# A helical minibinder against acylphosphatase

The starting design is a 66-residue minibinder that rests its second and third helices on an acylphosphatase from Dothideomycetes. All structures and binding outcomes here are computed, not measured.

Target sequence: MSKRISFKVEGVVQGVNFRSWTEQKANGLNVTGWVKNAADGTVVGEAQGDQSALEKFVQHLNIGPQPAKVKKVDQKDIDTKDGESSFGQG

Starting design: RKRRSFYMYFASLGGSPDATYDAMRNELHEIMDEIENGSDEDLEELKALFKEYFEEFNEFKKKLFQ

Folding the sequences together gives this model.
């Protein structure tokens, strides 16, 4: 049914509209969760949706918006949340 | 084996590895836009092309960031 992941995006990924771009892609895939800039220069968050939607979502993370250079995307399966209906910036 | 030359075209432009990265990423964006906004008639063909180019892009990134 639904799956949830945590993700971390390494590279030149802050200051390049990565969070807004991620939110747009999540909304287009009906993926809920959140994304924020981390103090170590990465972009991190959580995403929940069906497996095929999450696979496409992670493909988008690996590509990134035009100014970004995505070195690596790490993900882990985590427990789902009930009642989450949107993807936001945190 | 690959004869599609996706990354070979961009690598052969004579630019830096960063320029090759940017060109490959930009091409992937163009294909994604066509998948998201294009007609259903070409959709499966575009998805197959995207999958192949995405794989080449990730292989290039592994070499770039080793």
């Amino acid at each position: 049914m639904s799956k949830r992941i945590s993700f971390k995006v390494e590279g030149v990924v802050q200051g390049v509209n990565f969070r807004s771009w991620t939110e747009q892609k999540a909304n287009g895939l009906n993926v809920t969760g959140w994304v924020k800039n981390a103090a170590d220069g990465t972009v991190v968050g959580e995403a929940q949706g069906d497996q095929s939607a999450l696979e496409k979502f992670v493909q988008h993370l690996n590509i990134g918006p035009q100014p970004a250079k995505v070195k690596k995307v790490d993900q882990k399966d985590i427990d789902t949340k009930d009642g989450e209906s949107s993807f936001g910036q945190g | 084996r690959k004869r599609r030359s996706f990354y070979m075209y961009f690598a052969s432009l004579g630019g830096s590895p960063d320029a090759t990265y940017d060109a490959m990423r930009n091409e992937l964006h163009e294909i994604m836009d066509e998948i998201e906004n294009g007609s259903d008639e070409d959709l499966e063909e575009l998805k197959a092309l995207f999958k192949e180019y995405f794989e080449e892009f990730n292989e290039f990134k592994k070499k770039l960031f080793q």

The binder's Leu28, His29, Met32, Phe50 and Phe54 gather around target Ile63. Its Tyr21, Arg25, His29 and Lys61 hydrogen-bond to the target backbone between Asn62 and Val70. Mutations always refer to the binder, and each step starts from the current lead, the best design so far.

## The target loop and its flanks

Step 1. How is Arg25Gln/Lys47Glu expected to affect binding? Arg25 bonds to the target's loop backbone but lies near positively charged target Lys69; Lys47 has no steady partner.

Result: Predicted binding improves, and this becomes the current lead. Gln25 bonds to the backbone of target Ile63, Pro65 and Ala68, while Glu47 forms a salt bridge with target Lys56. Relieved repulsion and the new pairings may all contribute.

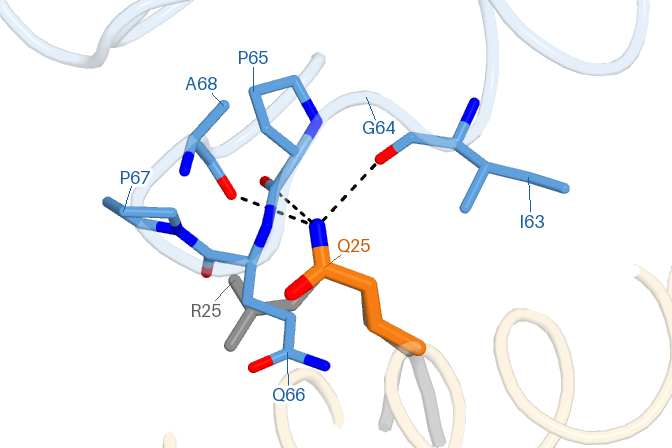
Arg25Gln beside target Ile63 to Ala68, with the old side chain gray, the new one orange and target residues blue. In every panel, a dashed line is a polar contact in that particular model; the discussion ignores those that don't recur across predictions.

Step 2. Would Asn26Asp/His29Trp/Glu47Lys make the binder better? Asn26 bonds to target Gln66, His29 nestles against target Trp21, Ile63 and Pro65, and Glu47 pairs with target Lys56.

Result: Probably not; it looks worse. Trp29 reaches target Lys25 and His60, but the Glu47 salt bridge disappears, as does one between binder Glu36 and target Lys25. Those losses may outweigh the added packing.

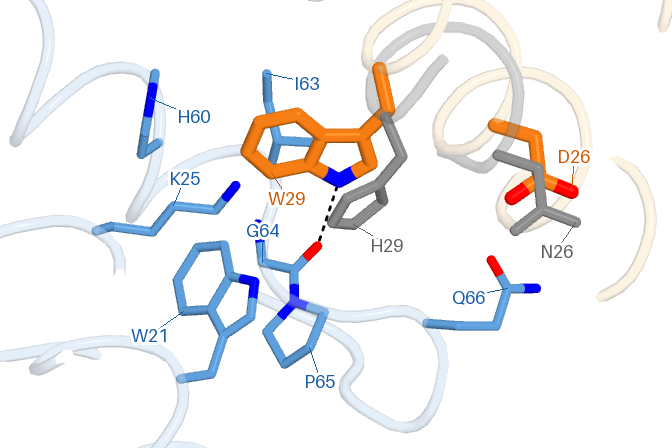
His29Trp and Asn26Asp near target Trp21, Lys25, Ile63 and Gln66.

Step 3. Is Phe50Ile/Lys61Glu predicted to bind worse? Phe50 leans on target Gln59 and Ile63; Lys61 bonds to the backbone of target Asn62 and Val70.

Result: Yes, weaker binding is expected. Both positions lose their hold. Glutamate cannot donate hydrogen bonds to backbone carbonyls, and isoleucine may lack the reach, so either could be responsible.

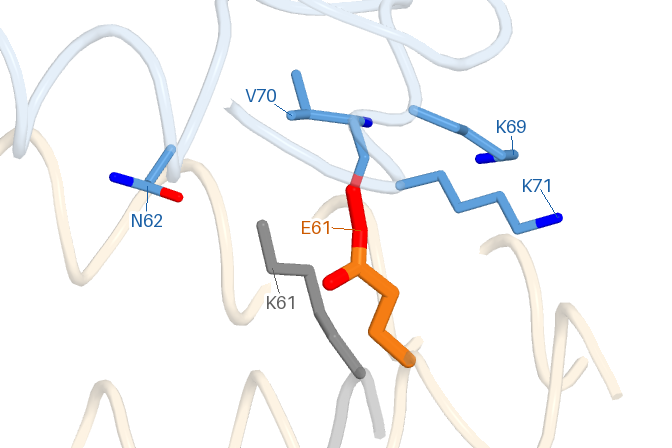
Lys61Glu beside target Asn62 and Val70.

## Around target Ile63

Step 4. Is Met32Asp predicted to give the target a stronger partner? Met32 lies against target His60 and Ile63.

Result: No, an equivalent one is expected, so the current lead stays. Asp32 keeps the histidine contact and pairs with target Lys25, perhaps offsetting the lost hydrophobic packing.

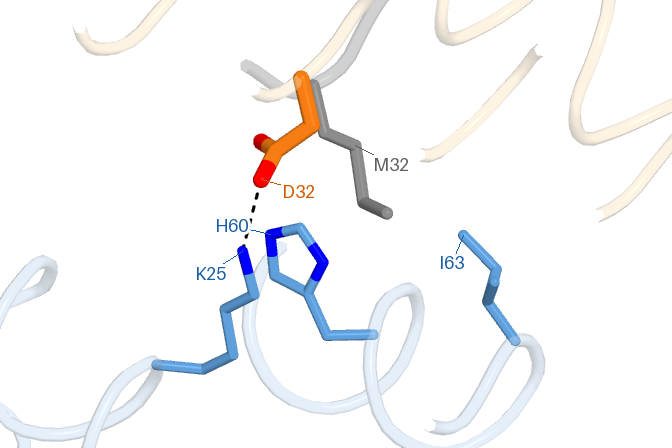
Met32Asp among target Lys25, His60 and Ile63.

Step 5. What is the expected effect of Glu36Asp/Phe50Asp/Phe54Tyr? Glu36 pairs with target Lys25, and both phenylalanines cover target Gln59 and Ile63.

Result: Predicted binding is impaired. Tyr54 keeps its packing and adds a hydrogen bond to target Asn62, but both aspartates scarcely reach the target. The missing salt bridge and aromatic ring plausibly cost more than that bond returns.

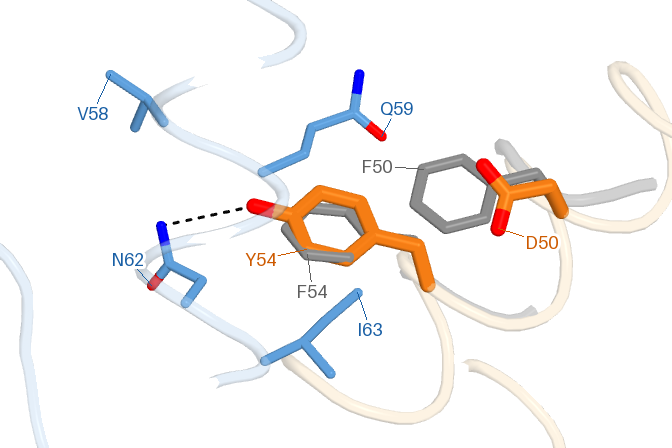
Phe54Tyr and Phe50Asp facing target Gln59, Asn62 and Ile63.

Step 6. Would Phe57Val improve the binder? In the current lead, Phe57 touches target Ile63.

Result: Probably not; it looks far worse. Val57 makes no steady contact, and binder Tyr21 loses its bond to the backbone of target Val70. The large ring may both cover target Ile63 and brace the binder's helices.

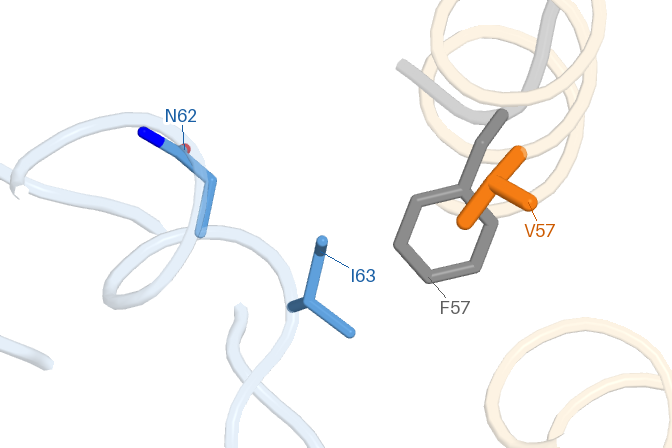
Phe57Val near target Asn62 and Ile63.

Step 7. Is Leu28Glu/Met32Gln/Phe54Leu expected to weaken binding? All three original side chains rest on target Ile63.

Result: Yes, according to the prediction. Glu28 and Leu54 still touch that isoleucine, while Gln32 leaves it and bonds to target His60. Placing a charge against a hydrophobic side chain is a plausible cost, though no mutation is isolated.

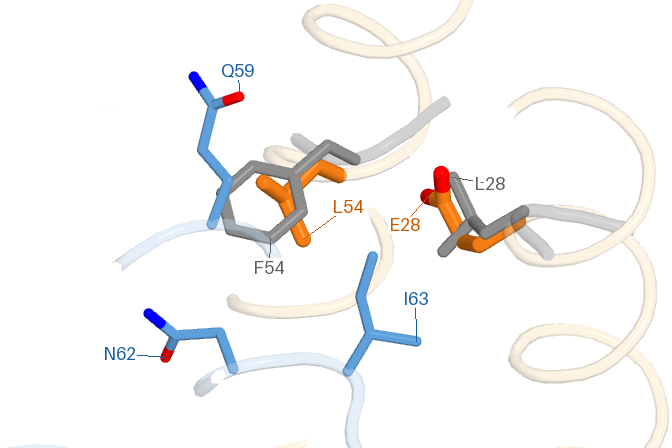
Phe54Leu and Leu28Glu around target Gln59, Asn62 and Ile63.

## The loop backbone and adjoining strand

Step 8. Is Gln25Tyr/Asn58Arg expected to make a stronger partner? Gln25 bonds to the target's loop backbone, while Asn58 only grazes target Asn62.

Result: No, a much weaker one is predicted. No reliable bound arrangement emerges, so new contacts cannot be read. Tyrosine may be unable to reproduce the bonds of glutamine's compact amide.

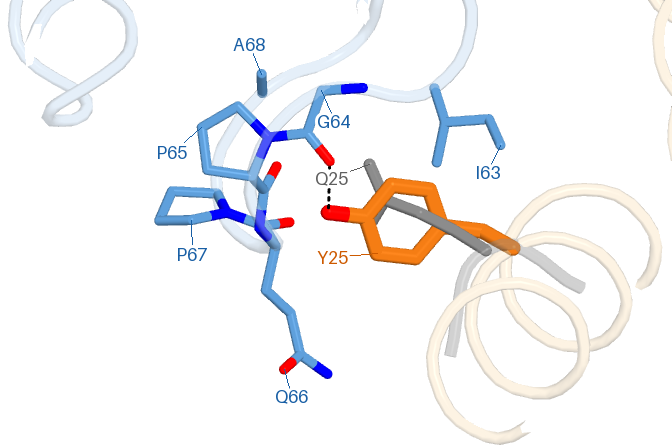
Gln25Tyr beside target Ile63 to Ala68.

Step 9. How should Gln25Leu/Met32His/Phe65Trp compare with the current lead? Gln25 holds the loop, Met32 meets target His60 and Ile63, and Phe65 rests on target Lys71.

Result: Predicted binding is greatly impaired, and the binder's placement is again uncertain. Leucine's side chain cannot hydrogen-bond. Losing Gln25 is common to this step and the previous one, which suggests a cause without proving it.

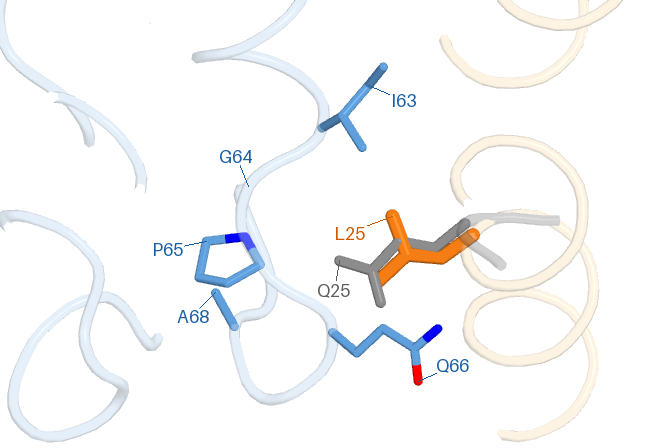
Gln25Leu near target Ile63, Pro65, Gln66 and Ala68.

## Along the target's helices

Step 10. Would Met32Phe make a better binder? Met32 sits on target His60 and Ile63.

Result: Probably not; it looks unchanged. Phe32 keeps both contacts and extends to target Lys56 and Gln59, but binder Glu36 loses its salt bridge to target Lys25. The effects may cancel.

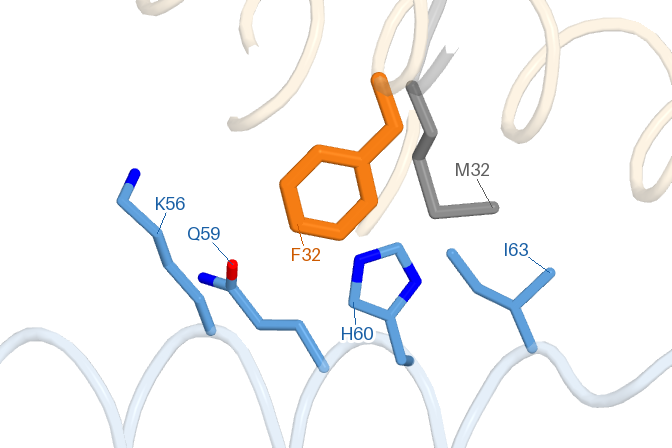
Met32Phe against target Lys56, Gln59, His60 and Ile63.

Step 11. Is Arg1Lys/His29Arg/Met32Phe expected to bind worse? Arg1 has no steady contact, His29 touches target Trp21 and bonds to the backbone of target Gly64, and Met32 meets target His60.

Result: No, about equal binding is predicted, and the current lead stays. Arg29 preserves the backbone bond but leaves the tryptophan, while Phe32 again spreads along the helix. Binder Asp33 replaces Glu36 as partner to target Lys25, possibly helping to balance the exchange.

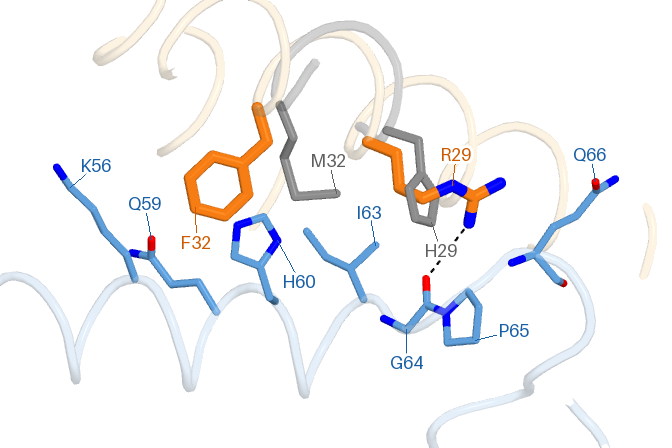
His29Arg and Met32Phe near target His60, Ile63, Gly64 and Gln66.

Step 12. Is Phe54Val expected to offer the target a stronger partner? Phe54 covers target Gln59, Asn62 and Ile63.

Result: Yes, a stronger one is predicted, and it becomes the current lead. Val54 retains target Gln59 and Ile63. Binder Lys51 now pairs with target Glu55, Phe50 reaches target His60, and Met32 reaches target Lys25. The smaller side chain may let its neighbors settle more favorably.

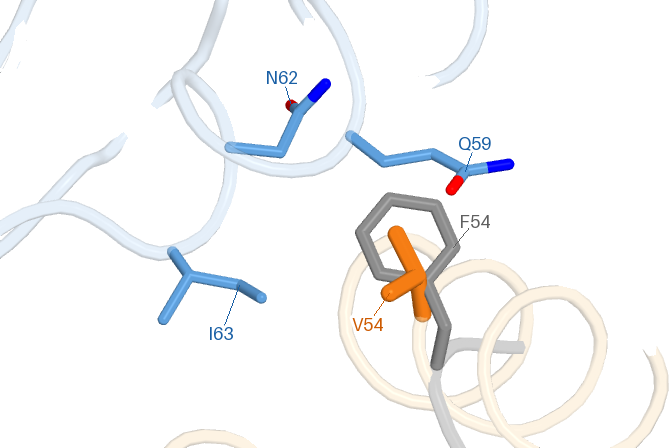
Phe54Val beside target Gln59, Asn62 and Ile63.

Step 13. What is Met32Arg expected to do to binding? Met32 now sits among target Trp21, Lys25, His60 and Ile63.

Result: Computed binding is severely impaired. Arg32 keeps only the histidine contact, and binder His29 and Phe50 also lose some packing. Since aspartate and phenylalanine are tolerated in the earlier lead, positive charge near target Lys25 is a reasonable suspect.

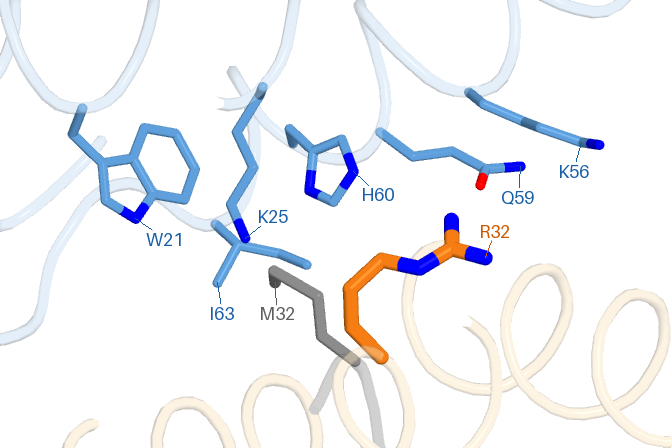
Met32Arg among target Trp21, Lys25, His60 and Ile63.

## The rim and beyond

Step 14. Would Lys2Arg/Phe6Met/Gly15Leu improve the binder? Phe6 lies in the first helix and the others in loops, none steadily touching the target.

Result: Probably, yes, and this becomes the current lead. The new residues make no steady contact either, and some packing disappears, including that of binder Val54 on target Ile63. The contacts do not explain the gain.

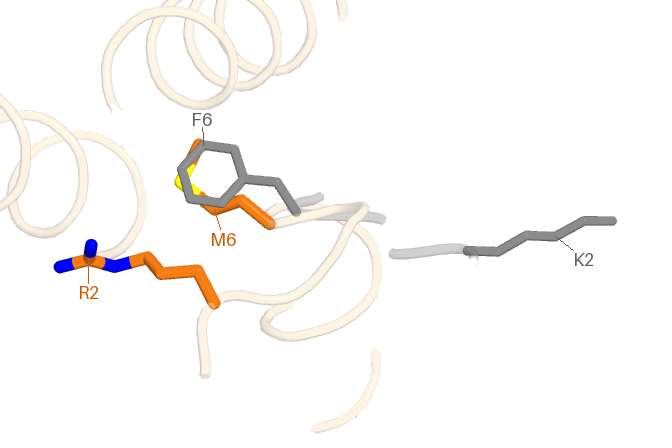
Lys2Arg and Phe6Met, with the old binder overlaid on the new pose and no target residue close enough to draw.

Step 15. Is Tyr21Glu/Asn26Asp/Phe50Leu predicted to bind less well? Tyr21 engages target Lys69 and Val70, Asn26 bonds to target Gln66, and Phe50 covers target Gln59 and Ile63.

Result: No, similar binding is expected, so the current lead stays. Asp26 keeps the hydrogen bond, while Glu21 and Leu50 only brush the target. Binder Val54 regains target Ile63, which may partly compensate.

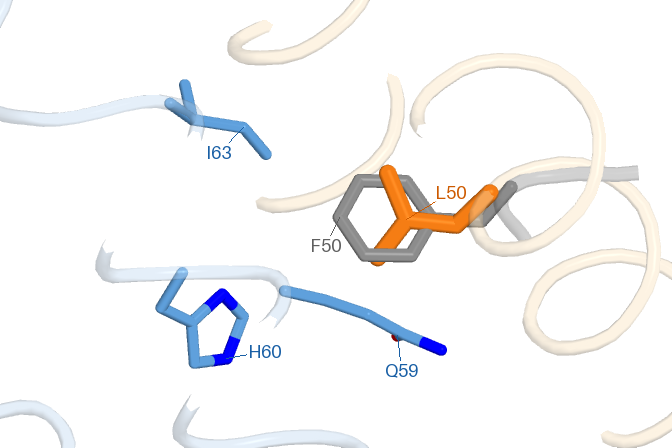
Phe50Leu near target Gln59, His60 and Ile63.

Step 16. Is Ala11Leu/Lys51Asp/Lys63Tyr expected to produce a stronger partner? Of the original residues, only Lys51 has a steady contact, its salt bridge to target Glu55.

Result: No, a comparable one is predicted, and it is not kept. Asp51 hydrogen-bonds to target Gln59, perhaps making up for the bridge, while Leu11 and Tyr63 find no steady partner.

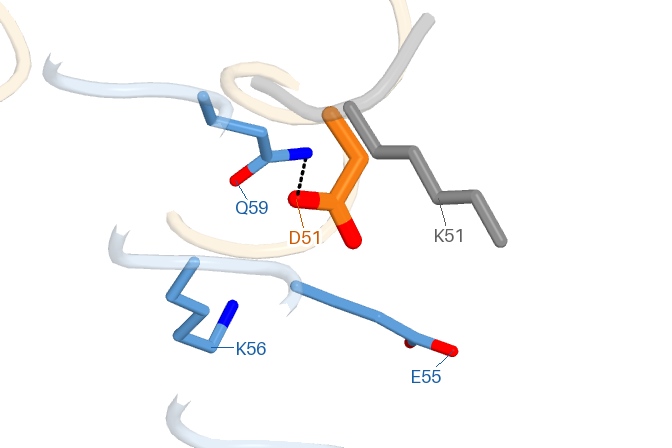
Lys51Asp beside target Glu55, Lys56 and Gln59.

## The whole interface

The best design comes from step 14 and carries Lys2Arg/Phe6Met/Gly15Leu/Arg25Gln/Lys47Glu/Phe54Val. It is predicted to bind far better than the start, with a confidently modelled interface.

Final design: RRRRSMYMYFASLGLSPDATYDAMQNELHEIMDEIENGSDEDLEELEALFKEYVEEFNEFKKKLFQ

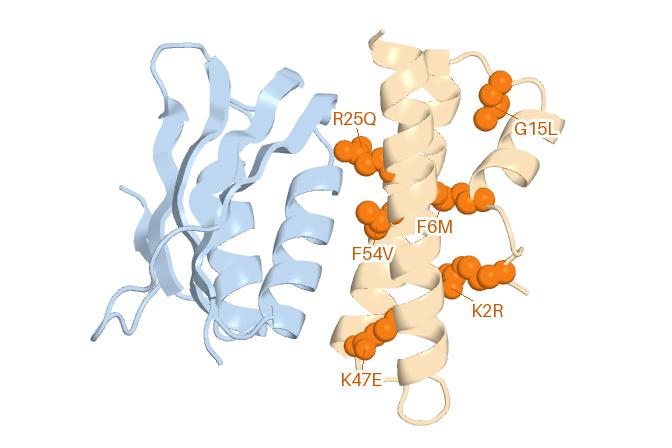
The final complex, with the target pale blue, the binder pale orange and side chains that differ from the start as orange spheres.

What does this target want from a binder? The predictions favor hydrophobic cover for target Ile63, supplied by binder Leu28, Met32 and Phe50, beside hydrogen bonds from Gln25, His29 and Lys61 to the target backbone. Size preferences are local: valine beats phenylalanine at binder position 54, but the reverse holds at 57, even though Phe57 has no steady target contact in the final design.

Around this core, binder Glu36, Glu47 and Lys51 complement target Lys25, Lys56 and Glu55, although no bridge is tested alone. Binder position 32 tolerates aspartate or phenylalanine, and Tyr21, His29, Phe50 and Lys51 can each be replaced in certain combinations.

The predictions argue most directly against arginine at binder position 32 and valine at 57. From combined mutations, they also caution against tyrosine or leucine at 25 and acidic side chains at 28, 50 or 61.